# Designing an antibody Fv against a Pseudooctadecabacter isomerase

The starting design was an antibody Fv, with a heavy chain (HC) and a light chain (LC), modelled against N-(5'-phosphoribosyl)anthranilate isomerase from Pseudooctadecabacter. The target sequence may represent one domain of that protein.

Target sequence: MTYQITAPRTRVHGNMWLHQIFQCRAAETGGIIKRQLHDVEKEVGLGVLIHEVKRRNFRLLRTNAHVIIICDPGPIRVLV

Starting design: VH: EVQLQQSGPELVKPGASVKMSCKASGYTFIYHFMHWVKQKPGQGLEWIGYIIPANGDTKYNEKFKGKATLTSDKSSSTAYMELSSLTSEDSAVYYCARGAEFDYWGQGTLVTVSA VL: DIVMTQSPATLSVTPGDRVSLSCRASQSISFFVHWYRQKSHESPRLLIKYVNILESGIPSRFSGSGSGSDFTLSINSVEPEDVGVYYCQNGFDPPLTFGSGTKLEIK

Co-folded model of the target and the binder:
């Protein structure tokens, strides 16, 4: 079964998910937010998440299975 | 309780400059953008630009480049806007507003440019 | 620049009426639309963020809907305290433009 997808989608339900992940103490205190990459792709897509993280002046790291949002604007130092 | 306290009204002559302030309290200043918005009497809202207090980076509406200069002071949790070469078109209330959603607004600073 | 077009410019209603305020963006802004109310002699106040999420303290008679470029703010049963000017805003990309506003007044 083949489906044709001709245009980008905007997900209205995804806006609540996106908003809710930033409704936490970490976002107000310079903490860390971790979510599964699969959930990001399902709810809003990685592009929308990147856009929102930039709007908040946070940083975003990606692993094979997760995204990590660093809500601290200070320098990031990679020790290993 | 987040609060944005703006400086008092300004009566200034054409050609002069004015610098107004927006003091933030109740949150960590460097974790949120600070936006500035213009409203002429009886008119709508016009976005001027933002500053990122963490590093001082700014973004301006092209209409206000050369007119508005945004700065901030992390140690006093205060954002500033300077308006230069004032004309009667600059007479307005100017608001500061916090963050990506503009969830908190200052009370406004009235600037009146009069000969 | 993304232009936010609001209609109607003025809406005169009776308390208890259901009202809807329209906002259209000149291009898609996904769900990055915020709504504000400004009462006379006051600062704007955030009512609704991301199309339909009510800000804390906003009565449940307020709601939002839409997607992409066509958005609506609705008041289920208008109360006298709801008078003011309502603005929608492009929250997607700078310049973060506002609509021209819809003035809500009581007959």

Residues are numbered sequentially along each chain, without an antibody numbering scheme. Every structure here, and every gain, loss or lack of change in binding, came from computation and was not measured.

The LC lay across two helical stretches of the target, one bearing Asn15, Met16, Leu18 and His19, the other Val48, His51, Glu52, Arg55 and Arg56. The HC reached from target Arg55 and Arg56 toward Asn57, Pro73 and the segment from Glu28 to Gly30. Each mutant was made from, and compared with, the best design so far, called the parent.

## 1. LC Gly91 to Ser and LC Phe92 to Tyr

Binding with LC Gly91 to Ser and LC Phe92 to Tyr was predicted to improve. Both positions lay in CDR-L3. Gly91 had hydrogen-bonded to target Arg55 through its backbone, and serine kept that bond while adding one from its side chain. Tyr92 behaved as phenylalanine had, packing against target His51 and bonding to it through the backbone.

The new bond to Arg55 was a plausible source of the gain, but the edits came together and neither could be credited alone. Both were carried forward.

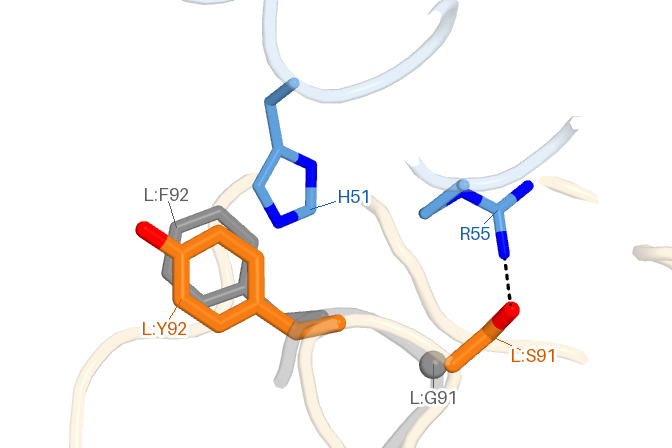
LC Gly91 to Ser and LC Phe92 to Tyr beside target His51 and Arg55, with old side chains in gray, new ones in orange and target residues in blue. These views use one predicted model apiece and draw its polar contacts as dashes; some don't hold up in repeat predictions, and the text doesn't count them.

## 2. LC Phe32 to Tyr

After LC Phe32 to Tyr, the predicted affinity for the target was higher. In the parent, this CDR-L1 ring packed against target Val48, His51, Glu52 and Arg55. Tyrosine stayed against His51 and Arg55 and formed a hydrogen bond to Glu52, while the Val48 contact dropped away. Nearby, LC Tyr50 gave up its contacts with Glu52 and settled against Arg55.

Tyrosine probably suited this spot because it offered both a flat face for the histidine and arginine and a hydroxyl for the carboxylate. This mutant became the parent.

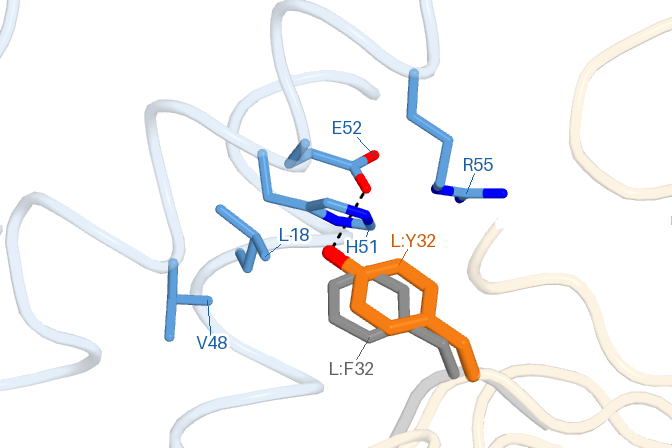
LC Phe32 to Tyr among target Leu18, Val48, His51, Glu52 and Arg55.

## 3. LC Val51 to Leu and LC Tyr92 to Glu

With LC Val51 to Leu and LC Tyr92 to Glu in place, the mutant was expected to bind about as well as the parent. Position 51, in CDR-L2, remained peripheral: valine grazed target Asn15, and leucine grazed Val12 as well. Glu92 still packed against target His51 and made a salt bridge with Arg11, but its backbone hydrogen bond moved from His51 to Arg55. LC Ser91 lost its side-chain bond to Arg55.

The gains and losses may have cancelled. Neither edit was kept.

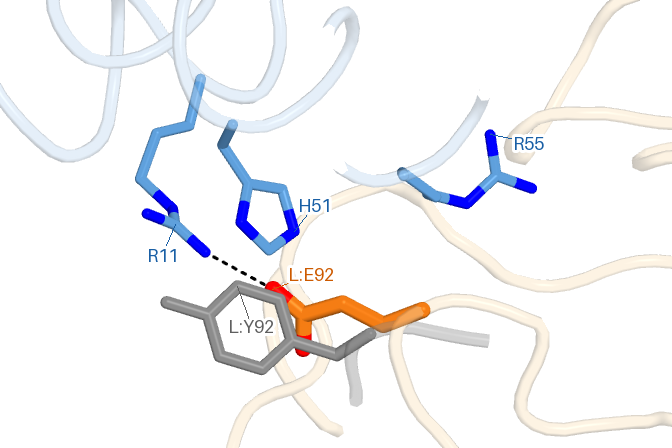
LC Tyr92 to Glu with target Arg11, His51 and Arg55.

## 4. LC Phe31 to Leu

LC Phe31 to Leu gave what was probably a weaker binder, by prediction. The CDR-L1 phenylalanine had rested on target Asn15, Leu18 and Val48, bridging the two helical stretches. Leucine touched only Asn15.

Although still hydrophobic, it apparently lacked the reach and shape to cover Leu18 and Val48. New contacts elsewhere, including a hydrogen bond from LC Lys49 to target His19, did not make up the difference, and the parent stayed.

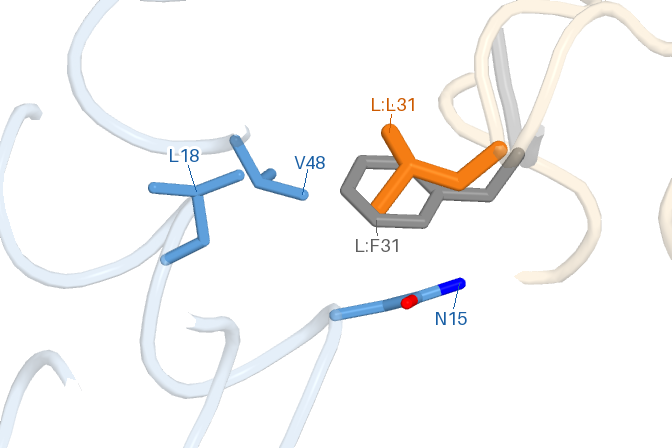
LC Phe31 to Leu near target Asn15, Leu18 and Val48.

## 5. HC Tyr31 to Phe

Introducing HC Tyr31 to Phe left predicted binding essentially intact. This CDR-H1 tyrosine packed against target Glu28, Thr29, Gly30 and Pro73. Phenylalanine kept all of that and also touched Asp72.

The ring seemed to do the work here, with little need for the hydroxyl. With no clear gain, the tyrosine was retained.

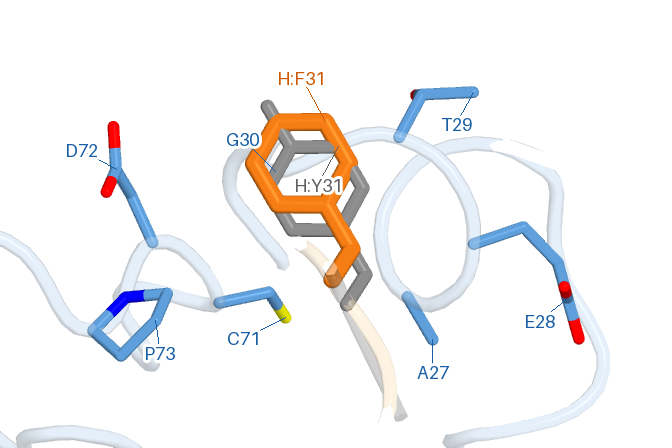
HC Tyr31 to Phe beside target Ala27 to Gly30 and Cys71 to Pro73.

## 6. HC Glu101 to Ser

Modelled binding worsened with HC Glu101 to Ser. From CDR-H3, the glutamate had made a salt bridge with target Arg56 and a hydrogen bond to His19. Serine made no lasting contact with the target, and LC Tyr50 also stopped packing against Arg55.

A short, neutral side chain presumably could neither reach these partners nor balance the arginine's charge. The edit was dropped.

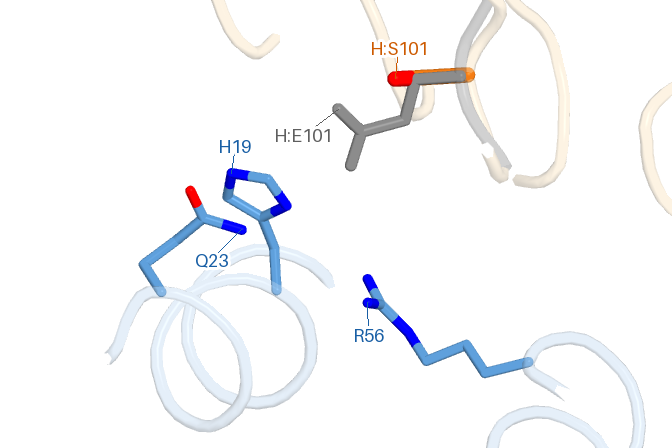
HC Glu101 to Ser with target His19, Gln23 and Arg56.

## 7. LC Ile53 to Val and LC Tyr92 to Trp

After LC Ile53 to Val and LC Tyr92 to Trp, the computed affinity was lower. Valine, in CDR-L2, packed against target Met16 and His19 just as isoleucine had. Tryptophan likewise preserved the packing and backbone bond to target His51. Elsewhere, LC Phe31 picked up target Val44, and LC Tyr50 regained its bond to Glu52.

These contacts did not explain the decline, and it could not be assigned to either edit. Both were discarded.

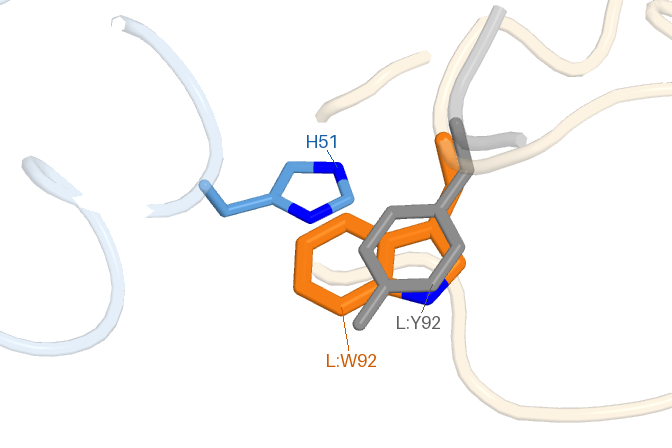
LC Tyr92 to Trp beside target His51.

## 8. LC Phe31 to Tyr

With LC Phe31 to Tyr in place, the mutant was predicted to bind less well. Like leucine before it, tyrosine kept the contact with target Asn15 but lost Leu18 and Val48.

An aromatic ring alone was therefore not enough. The hydroxyl may have been too polar or too bulky for this hydrophobic patch, in contrast to neighbouring LC position 32, where it had a carboxylate partner. Phenylalanine stayed.

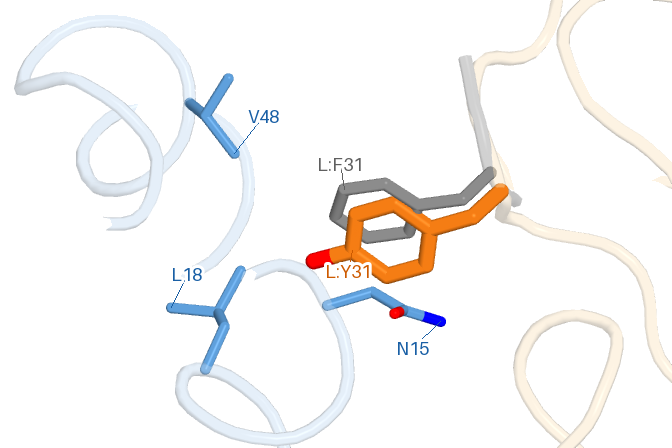
LC Phe31 to Tyr near target Asn15, Leu18 and Val48.

## 9. LC Tyr32 to Gln

LC Tyr32 to Gln produced a far poorer predicted binder. The tyrosine had packed against target His51 and Arg55 and bonded to Glu52. The mutant could not be placed reliably on the target, so its contacts were unknown.

Glutamine can donate a hydrogen bond, but it has no ring, and the loss of that broad packing surface was a likely cause. The parent was unchanged.

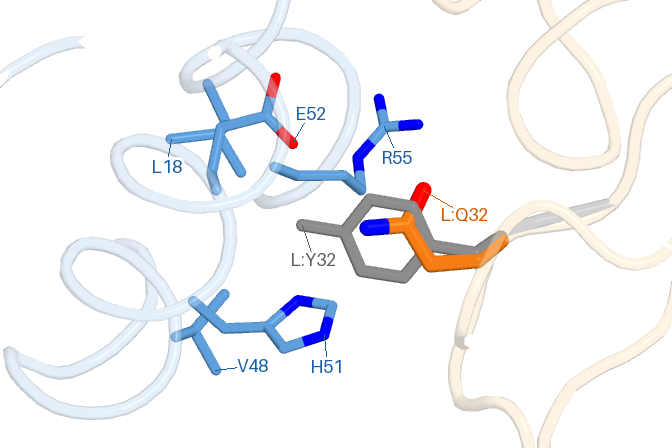
LC Tyr32 to Gln, with the mutant laid onto the parent's pose, among target Leu18, Val48, His51, Glu52 and Arg55.

## 10. LC Tyr32 to Asn

Introducing LC Tyr32 to Asn sharply lowered predicted binding. Again, no trustworthy arrangement of the complex emerged.

Asparagine carries the same amide as glutamine on a shorter side chain. It would be poorly placed to cover target His51 and Arg55 or to reach Glu52 as tyrosine had. The edit was not kept.

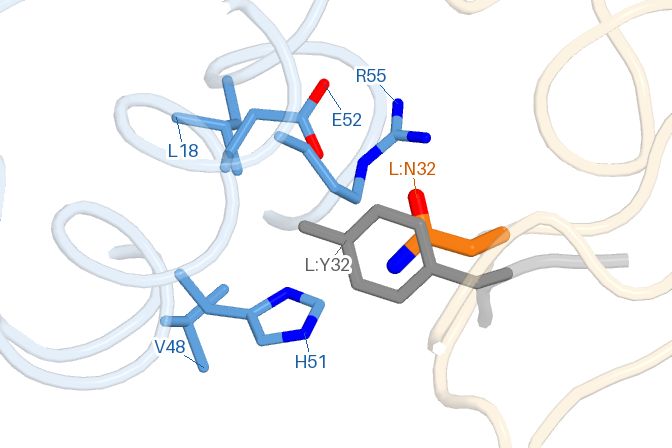
LC Tyr32 to Asn with target Leu18, Val48, His51, Glu52 and Arg55.

## 11. LC Tyr32 to Glu

Binding with LC Tyr32 to Glu was computed to be much worse, and the mutant's position on the target was uncertain. Glutamate might in principle have paired with target Arg55, but it would also have put a negative charge near Glu52.

Since the neutral amides had also fared very badly, the missing ring was a simpler explanation than repulsion. Tyrosine remained.

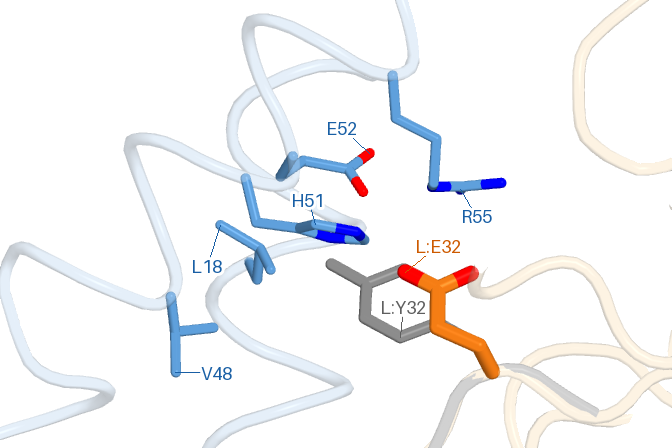
LC Tyr32 to Glu, with the mutant superposed on the parent's pose, among target Leu18, Val48, His51, Glu52 and Arg55.

## 12. HC Ala54 to Asn

After HC Ala54 to Asn, the expected affinity was about the same. The CDR-H2 alanine packed against target Pro73, and asparagine did likewise without adding a hydrogen bond.

The position seemed to have room for a somewhat larger, polar side chain but offered it no new partner. The parent kept alanine.

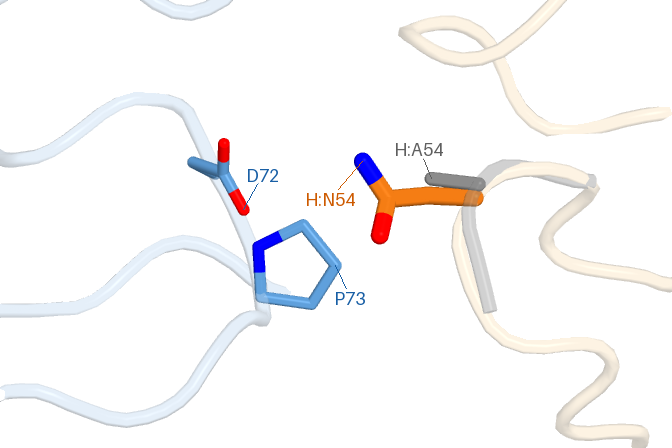
HC Ala54 to Asn next to target Asp72 and Pro73.

## 13. LC Phe31 to Gln

With LC Phe31 to Gln in place, the model suggested weaker binding. Glutamine touched target Asn15 but not Leu18 or Val48. The HC contacts also shifted: HC Arg98 gained a salt bridge with target Glu28, HC Tyr31 and His32 rearranged around that residue, and HC Glu101 lost its bond to target His19.

Leucine, tyrosine and glutamine had all given up the same hydrophobic patch, which pointed to that packing as phenylalanine's contribution. The edit was set aside.

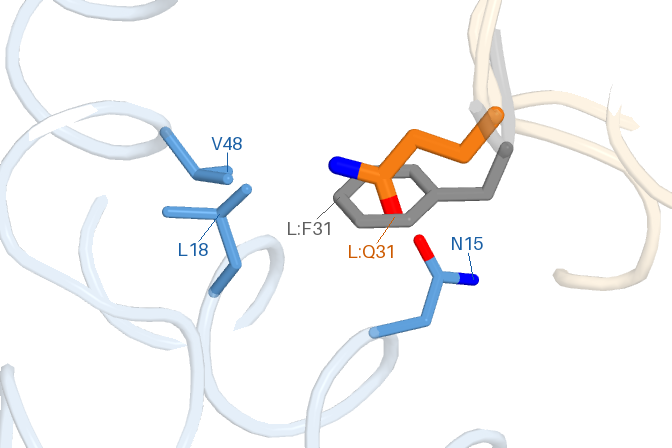
LC Phe31 to Gln near target Asn15, Leu18 and Val48.

## 14. HC Phe102 to Leu and LC Tyr32 to Phe

HC Phe102 to Leu together with LC Tyr32 to Phe gave a weaker predicted binder. Position 102, in CDR-H3, had no steady hold on the target with either side chain. Phe32 packed broadly, against target Leu18, Val48, His51, Glu52 and Arg55, but could not hydrogen-bond to Glu52. LC Tyr50 took up that bond instead.

The result agreed with mutant 2, where tyrosine had outperformed phenylalanine, although an indirect effect of the HC edit could not be excluded. Neither edit went forward.

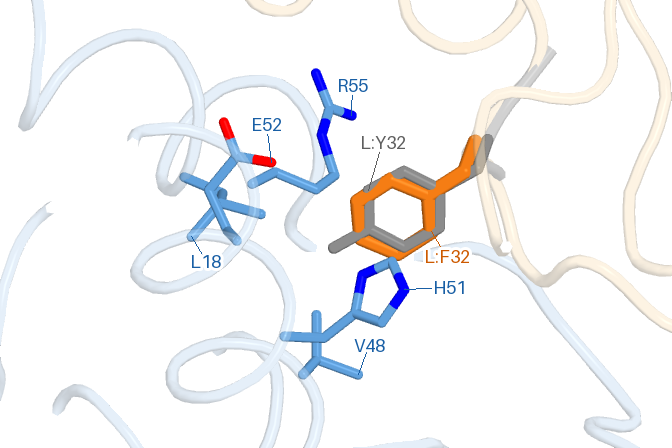
LC Tyr32 to Phe, with the parent laid onto the mutant's pose, among target Leu18, Val48, His51, Glu52 and Arg55.

## 15. HC Ile52 to Ala and LC Tyr32 to Phe

Introducing HC Ile52 to Ala and LC Tyr32 to Phe reduced predicted binding. The CDR-H2 isoleucine had packed against target Asn57, which alanine only brushed. Phe32 lay against target Val48, His51 and Arg55, without the bond to Glu52. HC Ala100 gained contacts with Arg55, but HC His32, Phe33 and Glu101 lost contacts with target Glu28, Arg56 and His19, respectively.

Each edit removed an interaction, so the cost of alanine alone was unknown. The parent stood.

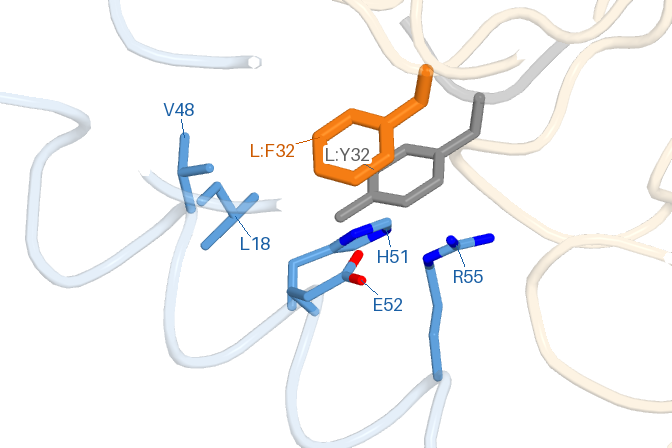
LC Tyr32 to Phe with target Leu18, Val48, His51, Glu52 and Arg55.

## 16. HC Ile52 to Asn

Binding with HC Ile52 to Asn was predicted to worsen. Asparagine replaced isoleucine's packing against target Asn57 with a hydrogen bond. HC Tyr31 and His32 lost contacts with target Glu28, and HC Phe33 came away from Arg56, while HC Ala100 gained contacts with Arg55 and LC Tyr50 bonded to Glu52.

A new hydrogen bond need not be a net gain, because polar groups must shed water to form it. Here it was apparently worth less than the nonpolar packing it replaced, and the edit was dropped.

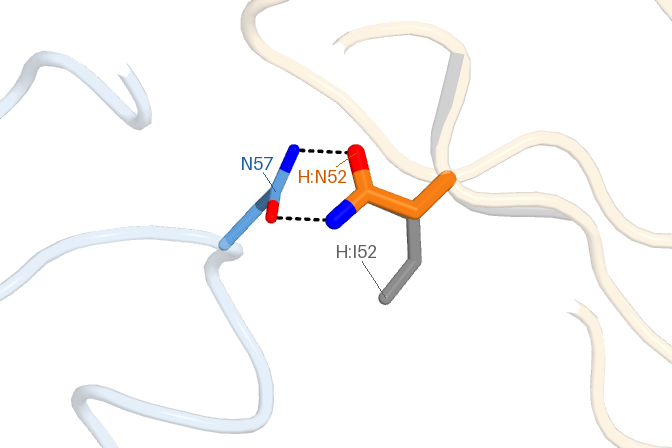
HC Ile52 to Asn beside target Asn57, with the parent laid onto the mutant's pose.

## 17. HC Ile52 to Leu

After HC Ile52 to Leu, the modelled affinity was higher. Leucine kept the packing against target Asn57 and also reached Pro73, as did HC Asn55. HC His32 now packed against target Glu28 and bonded to its backbone, while HC Tyr31 left Glu28 and HC Glu101 lost its bond to target His19.

Leucine is the same size as isoleucine but branches farther from the backbone, which probably let it span Asn57 and Pro73. The edit was kept.

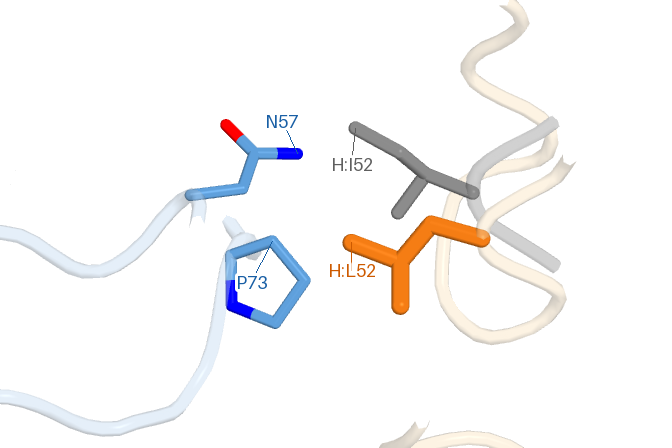
HC Ile52 to Leu with target Asn57 and Pro73.

## What the target asked of a binder

The best design was mutant 17, which carried LC Phe32 to Tyr, LC Gly91 to Ser, LC Phe92 to Tyr and HC Ile52 to Leu. It was predicted to bind far better than the starting design, although its modelled interface was only moderately certain.

Final design: VH: EVQLQQSGPELVKPGASVKMSCKASGYTFIYHFMHWVKQKPGQGLEWIGYILPANGDTKYNEKFKGKATLTSDKSSSTAYMELSSLTSEDSAVYYCARGAEFDYWGQGTLVTVSA VL: DIVMTQSPATLSVTPGDRVSLSCRASQSISFYVHWYRQKSHESPRLLIKYVNILESGIPSRFSGSGSGSDFTLSINSVEPEDVGVYYCQNSYDPPLTFGSGTKLEIK

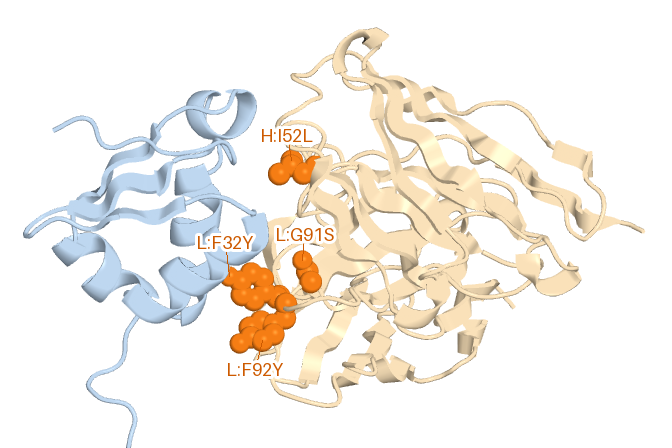
The whole final complex, with the target in pale blue, the binder in pale orange and the side chains that differ from the start as orange spheres.

The predictions favored two neighbouring LC rings with different jobs. Position 32 called for tyrosine, packed against target His51 and Arg55 and bonded to Glu52. Position 31 called for phenylalanine, covering target Leu18 and Val48. LC Ser91 and Tyr92 were favored as a pair beside Arg55 and His51. LC Tyr50 contacted both helical stretches but was never varied.

On the HC, the predictions favored glutamate at 101, opposite target Arg56, and leucine at 52, against Asn57 and Pro73. HC position 31 accepted tyrosine or phenylalanine, and position 54 alanine or asparagine.

Above all, the predictions argued against replacing the LC Tyr32 ring with an amide or acid. They also disfavored leucine, tyrosine or glutamine at LC 31, serine at HC 101, and trading nonpolar packing at HC 52 for a hydrogen bond.